Q: The target is a Roadblock/LAMTOR2 domain-containing protein: MLNHNWRLILTENISELTNLLRKLEADNSDVQGSAIVSVQGLPICSALSKNVNDGIVSAMSAAILSVSERAVQELARGELKRILIEGVEGLIILSQAGNNAILATLTKPNPSLGMVFLNIANVSEQIADLLD

The starting design is an antibody Fv: VH: EVQLVQSGAEVKKPGSSVKVSCKASGGTSIFYVLSWVRQAPGQGLEWMGAILPFFKITNYAQKFQGRVTITADESTSTAYMELSSLRSEDTAVYYCARAEYEDEEFEYWGQGTLVTVSS VL: NFMLTQPHSVSESPGKTVTISCTRSSGSISDVWVQWYQQRPGSAPTTVIYENNKRPSGVPDRFSGSIDSSSNSASLTISGLKTEDEADYYCQSEEDNEPIDVFGGGTKLTVL

Here is the predicted structure of the unmutated complex.
């Protein structure tokens, strides 16, 4: 039964994850949006525009991560660190957030990559601490 | 749209253990609670415990604390309830029930699993 | 640790109104939620009321739930009673500060 106490537990934990996404955007002006998705391709939480379908983003992110993990292993590149997809209107950065989640980050074109990667790494560790 | 299918009926001897499975299909959220509820023949519903799989949080009714273990395998969308040190009083139909955070109106129930404990 | 006490059985004629009570033995019934379940013979339970007084889609509006803080009880009211309403009914609530659920003993509704 998903009663009052279970809803409080869920709301508090989901809020904590959502606040990490808000902090990522607030701390870095190059970040235009972000989402946390499960490695199974389901939405966890999102700070993306309302025009974006979270289910599609989640499924695409999991598929891309799965193929990329296989690629780095097959080509002896070690463990997957991050995936960078460069579009004309900005970057999509996919990173592992522990064993159970993926952090998807959208940036403007030509971001300050050093700071973006540092902030992504910090948020990804905090997500892992909550979900692992 | 969520469907729960439980494992088949079991006949057990006193002192043994039983593990009942509950496989979900059609779920669209990782935020859900899966509960185990039993019903002895001719008796009422009795809550045994529940799991919030994504955050790995479990709670059990005090009556079953130490005898029941509820687990979930997210890769197979399957939850398990294991009850040890079985007694004849544990003869019941065991139900799993699932409620999703985003869909507060609906609770989905499995078909039930009869566990008979007899010597 | 608390109990939910329901009458063992109630009966009423088609077209009439029946109320099934659910009294909480300790802790405030107003601090948490009450659900109501309908169970027909040979079937799993189904929800008819959630969060004290809300109906899932598909449940007729003749089913209603209420809370009475002064008697520390919940009630399920079924108006316009139909023969198909004959079933067992369970209330369910939770501990004040832990996600631990308790069912009432159940009420057999007979429609004569």
């Amino acid at each position: 039964m998903l009663n009052h106490n279970w809803r409080l537990i869920l709301t508090e934990n989901i809020s904590e994850l959502t606040n990490l996404l808000r902090k990522l955007e607030a701390d870095n002006s190059d970040v235009q949006g972000s989402a946390i998705v499960s490695v199974q391709g389901l939405p966890i939480c999102s700070a993306l525009s309302k025009n974006v379908n979270d289910g599609i983003v989640s499924a695409m992110s999991a598929a891309i991560l799965s193929v990329s993990e296989r690629a780095v292993q097959e080509l002896a590149r070690g463990e997957l660190k991050r995936i960078l997809i460069e579009g004309v209107e900005g970057l999509i950065i996919l990173s592992q957030a522990g064993n159970n989640a993926i952090l998807a980050t959208l940036t403007k074109p030509n971001p300050s990559l050093g700071m973006v990667f540092l902030n992504i790494a910090n948020v990804s560790e905090q997500i892992a601490d909550l979900l692992d | 749209e969520v469907q729960l299918v439980q494992s088949g009926a079991e006949v057990k001897k006193p002192g043994s253990s039983v593990k009942v499975s509950c496989k979900a299909s059609g779920g669209t959220s990782i935020f859900y609670v899966l509960s185990w509820v039993r019903q002895a023949p001719g008796q009422g519903l009795e809550w045994m415990g529940a799991i919030l799989p994504f955050f790995k949080i479990t709670n059990y009714a005090q009556k079953f604390q130490g005898r029941v273990t509820i687990t979930a395998d997210e890769s197979t969308s399957t939850a398990y309830m294991e009850l040890s040190s079985l007694r004849s009083e544990d003869t019941a139909v065991y139900y799993c029930a699932r409620a999703e955070y985003e869909d507060e109106e609906f609770e989905y129930w499995g078909q039930g699993t009869l566990v008979t404990v007899s010597s | 640790n608390f109990m939910l006490t329901q009458p063992h059985s109630v009966s009423e004629s088609p077209g009439k109104t029946v109320t099934i009570s659910c009294t909480r033995s300790s802790g405030s019934i107003s601090d948490v939620w009450v659900q109501w379940y309908q169970q027909r013979p040979g079937s799993a339970p189904t929800t008819v009321i959630y969060e004290n007084n809300k109906r899932p889609s598909g449940v007729p509006d003749r089913f209603s739930g209420s809370i009475d803080s002064s008697s520390n009880s919940a009630s399920l009211t079924i108006s316009g009673l139909k023969t198909e309403d004959e079933a067992d009914y369970y209330c369910q609530s939770e501990e004040d500060n832990e996600p631990i659920d308790v069912f009432g003993g159940g009420t057999k509704l007979t429609v004569l």

How does it sit on the target?

A: The target's N-terminal Met1, Leu2 and Asn3 tuck between VH and VL. CDR-L3 meets the start of the following helix at His4 and Asn5, while the VH loops cover Trp6, Leu10 and Ile14 and reach Leu42, Ile44 and Leu131. Numbering is sequential along each chain, and residues without VH or VL are the target's. All structures and outcomes here are computed predictions, untested by experiment.

Q: In CDR-L3, VL Glu94 lies against Asn3, His4 and Asn5, hydrogen-bonding to the backbone of the latter two and to the Asn5 side chain. Does VL Glu94→Arg favor binding or disfavor it?

A: It strongly disfavors predicted binding. Arginine still touches Asn3 and Asn5 but makes none of those hydrogen bonds. The start of a helix exposes backbone NH groups, which probably suit a carboxylate much better than a positive side chain.

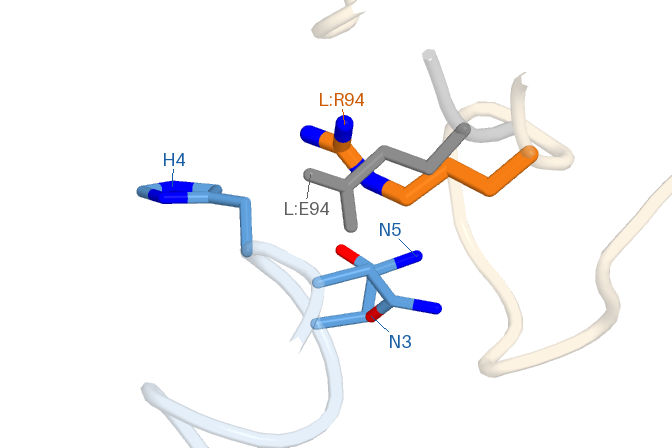
VL Glu94→Arg beside Asn3, His4 and Asn5, with the old side chain gray, the new one orange and target residues blue. Throughout, dashed lines are the polar contacts of just the one model drawn; the text follows the consensus of the predictions, so the two can differ.

Q: VL Glu95 bonds to Asn5 through its backbone. I need a binder at least as good as the start. Does VL Glu95→Asn clear that bar?

A: Yes, it is predicted to match it, though it is not kept. The backbone bond survives, so this side chain probably matters little.

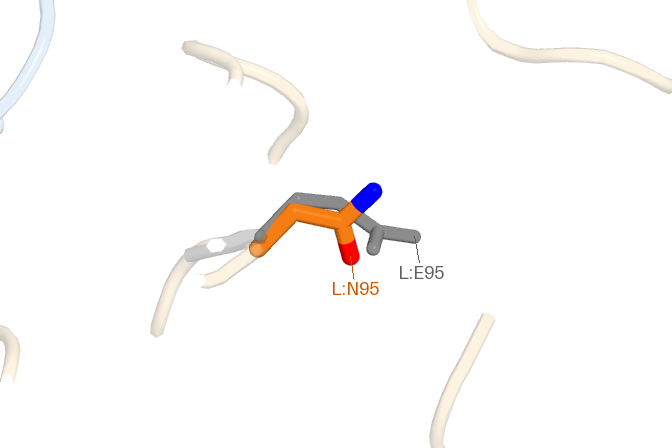
VL Glu95→Asn, with no target residue near enough to draw.

Q: In CDR-H2, VH Ala50 rests against Trp6. Does VH Ala50→Tyr make this a better binder?

A: Yes, by prediction, and this variant becomes the working design. Tyrosine also packs against Trp6, now joined by VH Ala99 and VH Tyr101, while VH Leu52 reaches Ile9. Some contacts go, including that of VH Ile57 with Trp6, but the larger ring plausibly encloses the tryptophan better.

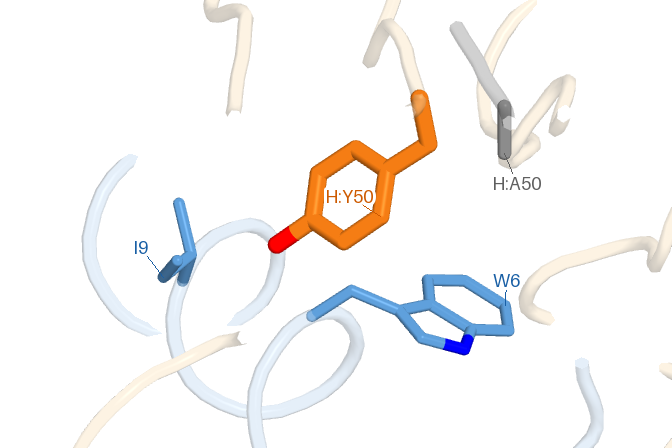
VH Ala50→Tyr beside Trp6 and Ile9.

Q: VH Leu52 touches Trp6, Ile9 and Leu10, and VL Glu94 bonds to His4 and Asn5. Is binding up, down or flat after VH Leu52→Phe with VL Glu94→Asp?

A: Far down in the prediction, and the binder shifts on the target. Phenylalanine keeps only Trp6, which VH Tyr50 loses. Aspartate bonds to His4 but lets go of Asn5. The ring may be too bulky or the acid too short; their effects cannot be separated here.

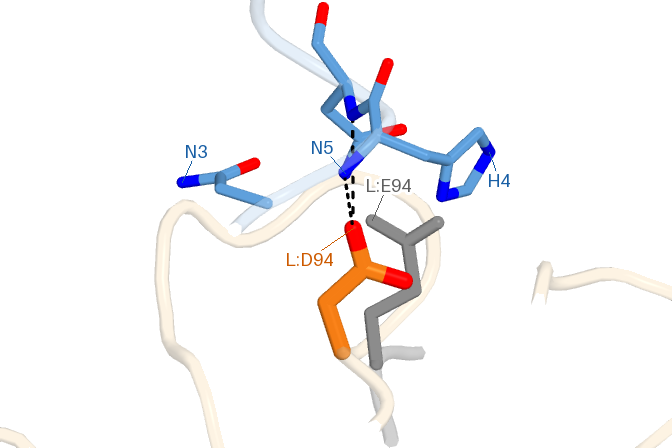
VL Glu94→Asp beside Asn3, His4 and Asn5.

Q: In CDR-H3, VH Glu107 touches Met1 and Leu2 and bonds to the Met1 backbone. What's the binding verdict on VH Glu107→Asp together with VH Leu52→His, at that same helix-facing leucine?

A: Unfavorable, with much weaker binding expected. Histidine hydrogen-bonds to Trp6 but gives up Ile9 and Leu10, while aspartate holds Met1 and loses Leu2. A polar ring may suit this hydrophobic face poorly, though either mutation could be responsible.

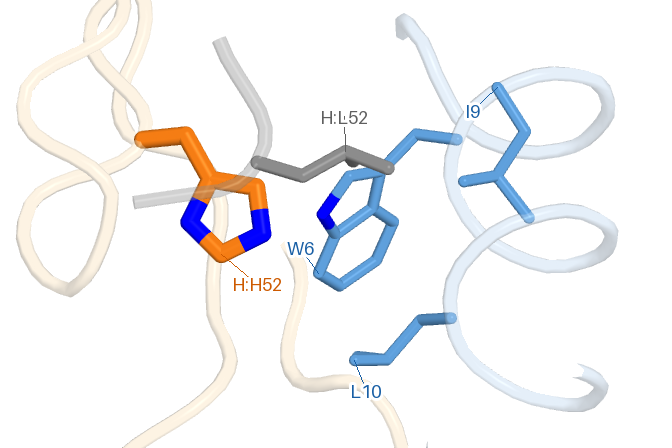
VH Leu52→His beside Trp6, Ile9 and Leu10.

Q: Also in CDR-H3, VH Glu100 bonds to Arg7 through its backbone, and VH Glu104 grazes Leu2 and Arg7. Does VH Glu100→Asp with VH Glu104→Arg reduce affinity?

A: No, predicted affinity seems steady, and the working design stands. Aspartate retains the backbone bond. The new arginine puts a positive charge near Arg7, perhaps tolerated because it lies at the edge of the interface.

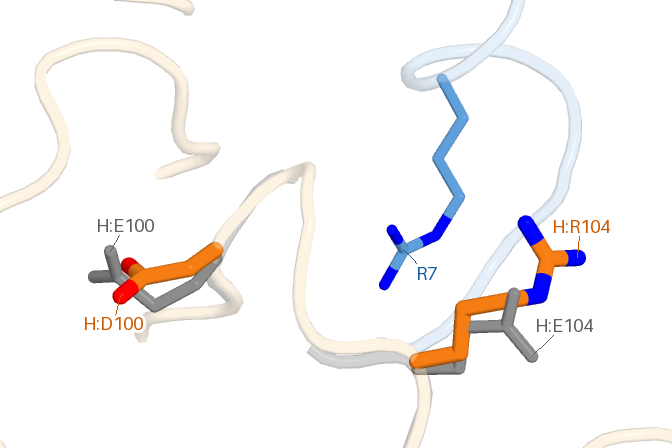
VH Glu100→Asp and VH Glu104→Arg beside Arg7.

Q: Framework residue VL Trp33 touches Asn3 and His4, and VH Leu52 still meets Trp6, Ile9 and Leu10. Does VH Leu52→Ile with VL Trp33→Tyr favor binding or disfavor it?

A: Neither, the prediction suggests, so both are left behind. Isoleucine retains the leucine's partners, and tyrosine holds His4 without Asn3. An aliphatic side chain of the same size apparently fits the helix comparably well.

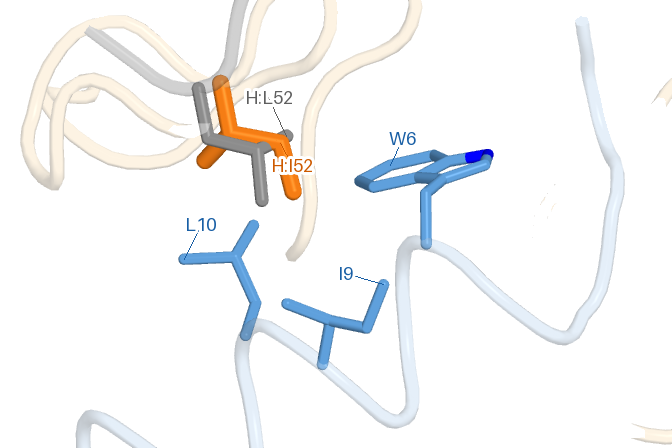
VH Leu52→Ile beside Trp6, Ile9 and Leu10.

Q: In CDR-H1, VH Ile30 lies on Leu42 and Ile44, while VH Glu104 only brushes Leu2 and Arg7. Is a variant with VH Ile30→Pro and VH Glu104→Ile at least as good as the working design?

A: No, it is predicted to fall short. The new isoleucine meets Arg7, but proline scarcely reaches Leu42, Pro43 and Ile44, and VL loses some packing on Met1 and Asn3. Poorer cover of the hydrophobic patch is a plausible cause, though proline is not tried alone.

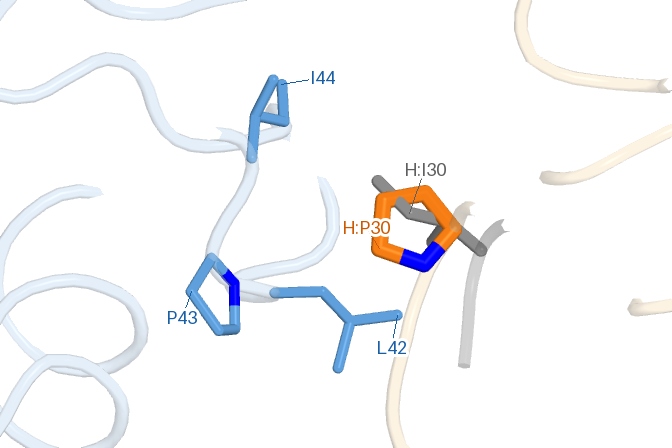
VH Ile30→Pro beside Leu42, Pro43 and Ile44.

Q: In CDR-H3, VH Tyr101 lies along Trp6, Arg7, Leu10, Thr11 and Ile14, bonding to Thr11 and, through its backbone, to Arg7. Does VH Tyr101→Phe make a better binder?

A: No, it is computed to be about the same, and tyrosine stays. Phenylalanine loses Thr11 and keeps the rest, which suggests the hydroxyl adds little.

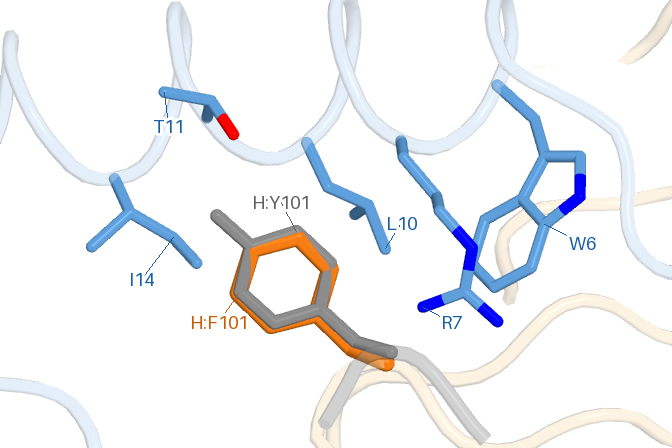
VH Tyr101→Phe among Trp6, Arg7, Leu10, Thr11 and Ile14.

Q: In CDR-H2, VH Phe54 contacts Ile44 and Leu131. Up, down or flat after VH Phe54→Ile?

A: Predicted binding is up, and the mutation joins the working design. Isoleucine keeps Leu131, while nearby VH Lys56 gains a hydrogen bond to the Leu131 backbone and a contact with Asp132. The smaller side chain may let the loop settle against the target's C-terminus.

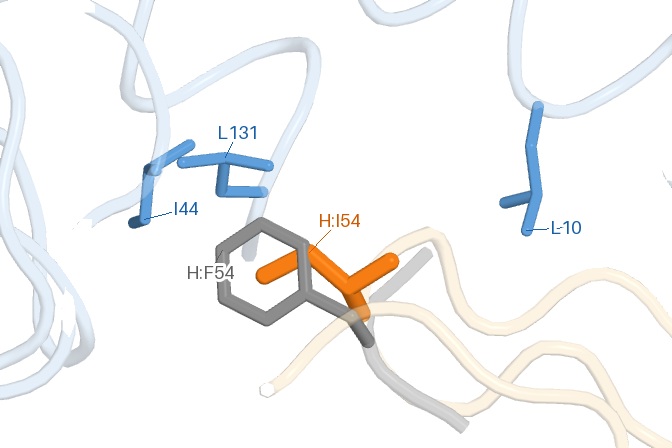
VH Phe54→Ile beside Leu10, Ile44 and Leu131.

Q: VH Tyr101 still lines the helix and bonds to Thr11. What's the verdict on VH Tyr101→Met?

A: Indifferent, with no real change in modelled binding, so tyrosine remains. Methionine loses the Thr11 bond and the packing on Arg7, but keeps Trp6, Leu10, Ile14 and the backbone bond. Hydrophobic cover seems to count for more than an aromatic ring here.

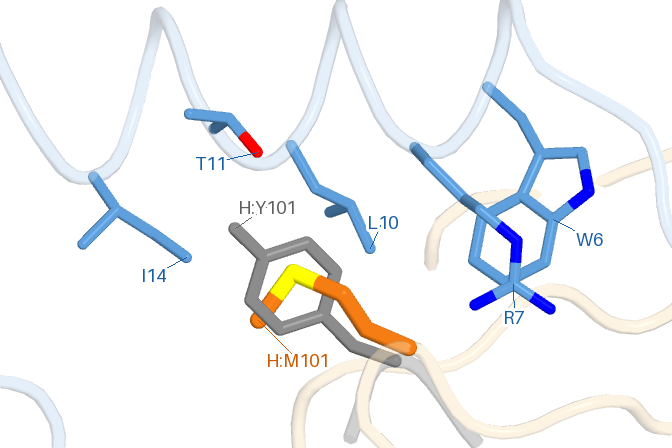
VH Tyr101→Met among Trp6, Arg7, Leu10, Thr11 and Ile14.

Q: In CDR-H1, VH Ser35 makes only glancing contact with Met1. Does VH Ser35→Thr reduce affinity?

A: No, computed affinity seems steady, and serine stays. Threonine does pack against Met1, but its extra methyl group apparently adds too little to matter.

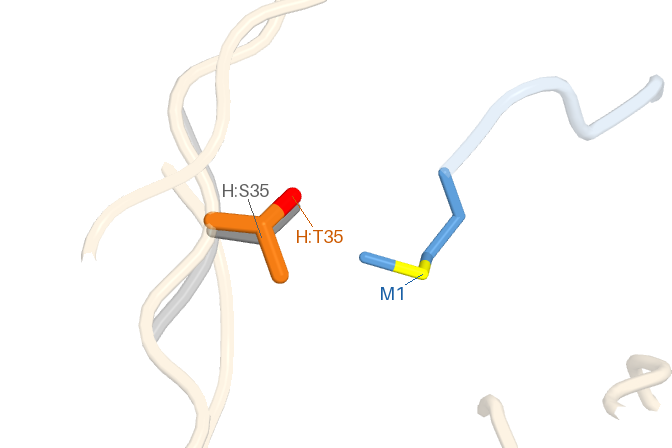
VH Ser35→Thr beside Met1.

Q: VH Ile30 covers Leu42 and Ile44, and in CDR-H3 the backbone of VH Asp103 bonds to Arg7. Does VH Ile30→Val with VH Asp103→Gln favor binding or disfavor it?

A: The pair favors predicted binding, and both enter the working design. Valine keeps Leu42 and Ile44, while glutamine loses the bond and hardly meets Arg7. These contacts do not explain the gain, and neither mutation can take the credit alone.

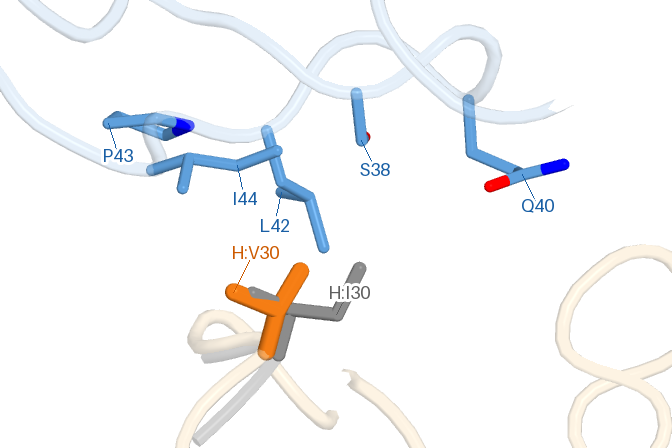
VH Ile30→Val near Ser38, Gln40, Leu42, Pro43 and Ile44.

Q: VL Tyr50 in CDR-L2 touches Leu2, and VL Asp96 in CDR-L3 skims Asn5. Does VL Tyr50→His with VL Asp96→Tyr at least equal the working design?

A: Yes, it is expected to match it, but is not carried forward. Histidine still meets Leu2, and the new tyrosine stays at the fringe of Asn5, which probably explains the level result.

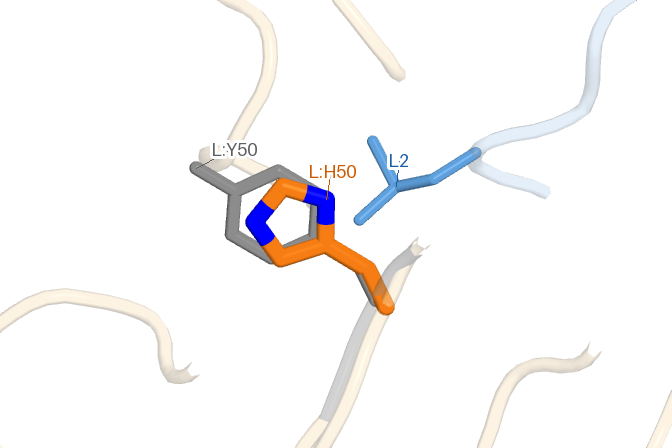
VL Tyr50→His beside Leu2.

Q: Which design ranks best overall?

A: The one carrying VH Ile30→Val, VH Ala50→Tyr, VH Phe54→Ile and VH Asp103→Gln. It ranks far above the start, with a confidently predicted interface: VH: EVQLVQSGAEVKKPGSSVKVSCKASGGTSVFYVLSWVRQAPGQGLEWMGYILPIFKITNYAQKFQGRVTITADESTSTAYMELSSLRSEDTAVYYCARAEYEQEEFEYWGQGTLVTVSS VL: NFMLTQPHSVSESPGKTVTISCTRSSGSISDVWVQWYQQRPGSAPTTVIYENNKRPSGVPDRFSGSIDSSSNSASLTISGLKTEDEADYYCQSEEDNEPIDVFGGGTKLTVL

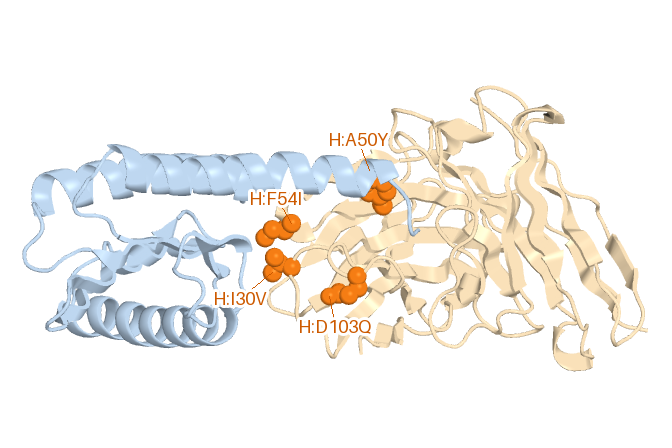
The final complex, with the target pale blue, the binder pale orange and side chains that differ from the start as orange spheres.

Q: What does this target want from a binder?

A: The predictions favor hydrophobic cover along its first helix: tyrosine at VH 50 against Trp6, leucine or isoleucine at VH 52, and tyrosine, phenylalanine or methionine at VH 101. Around Leu42, Ile44 and Leu131 they favor branched aliphatic side chains, with isoleucine at VH 54 and valine at VH 30, the latter seen only alongside glutamine at VH 103. At the start of the helix they favor glutamate at VL 94, accepting hydrogen bonds from His4 and Asn5.

They argue most directly against arginine at VL 94. Aspartate there or at VH 107, phenylalanine or histidine at VH 52, and proline at VH 30 also look best avoided, though each appears only with a second mutation.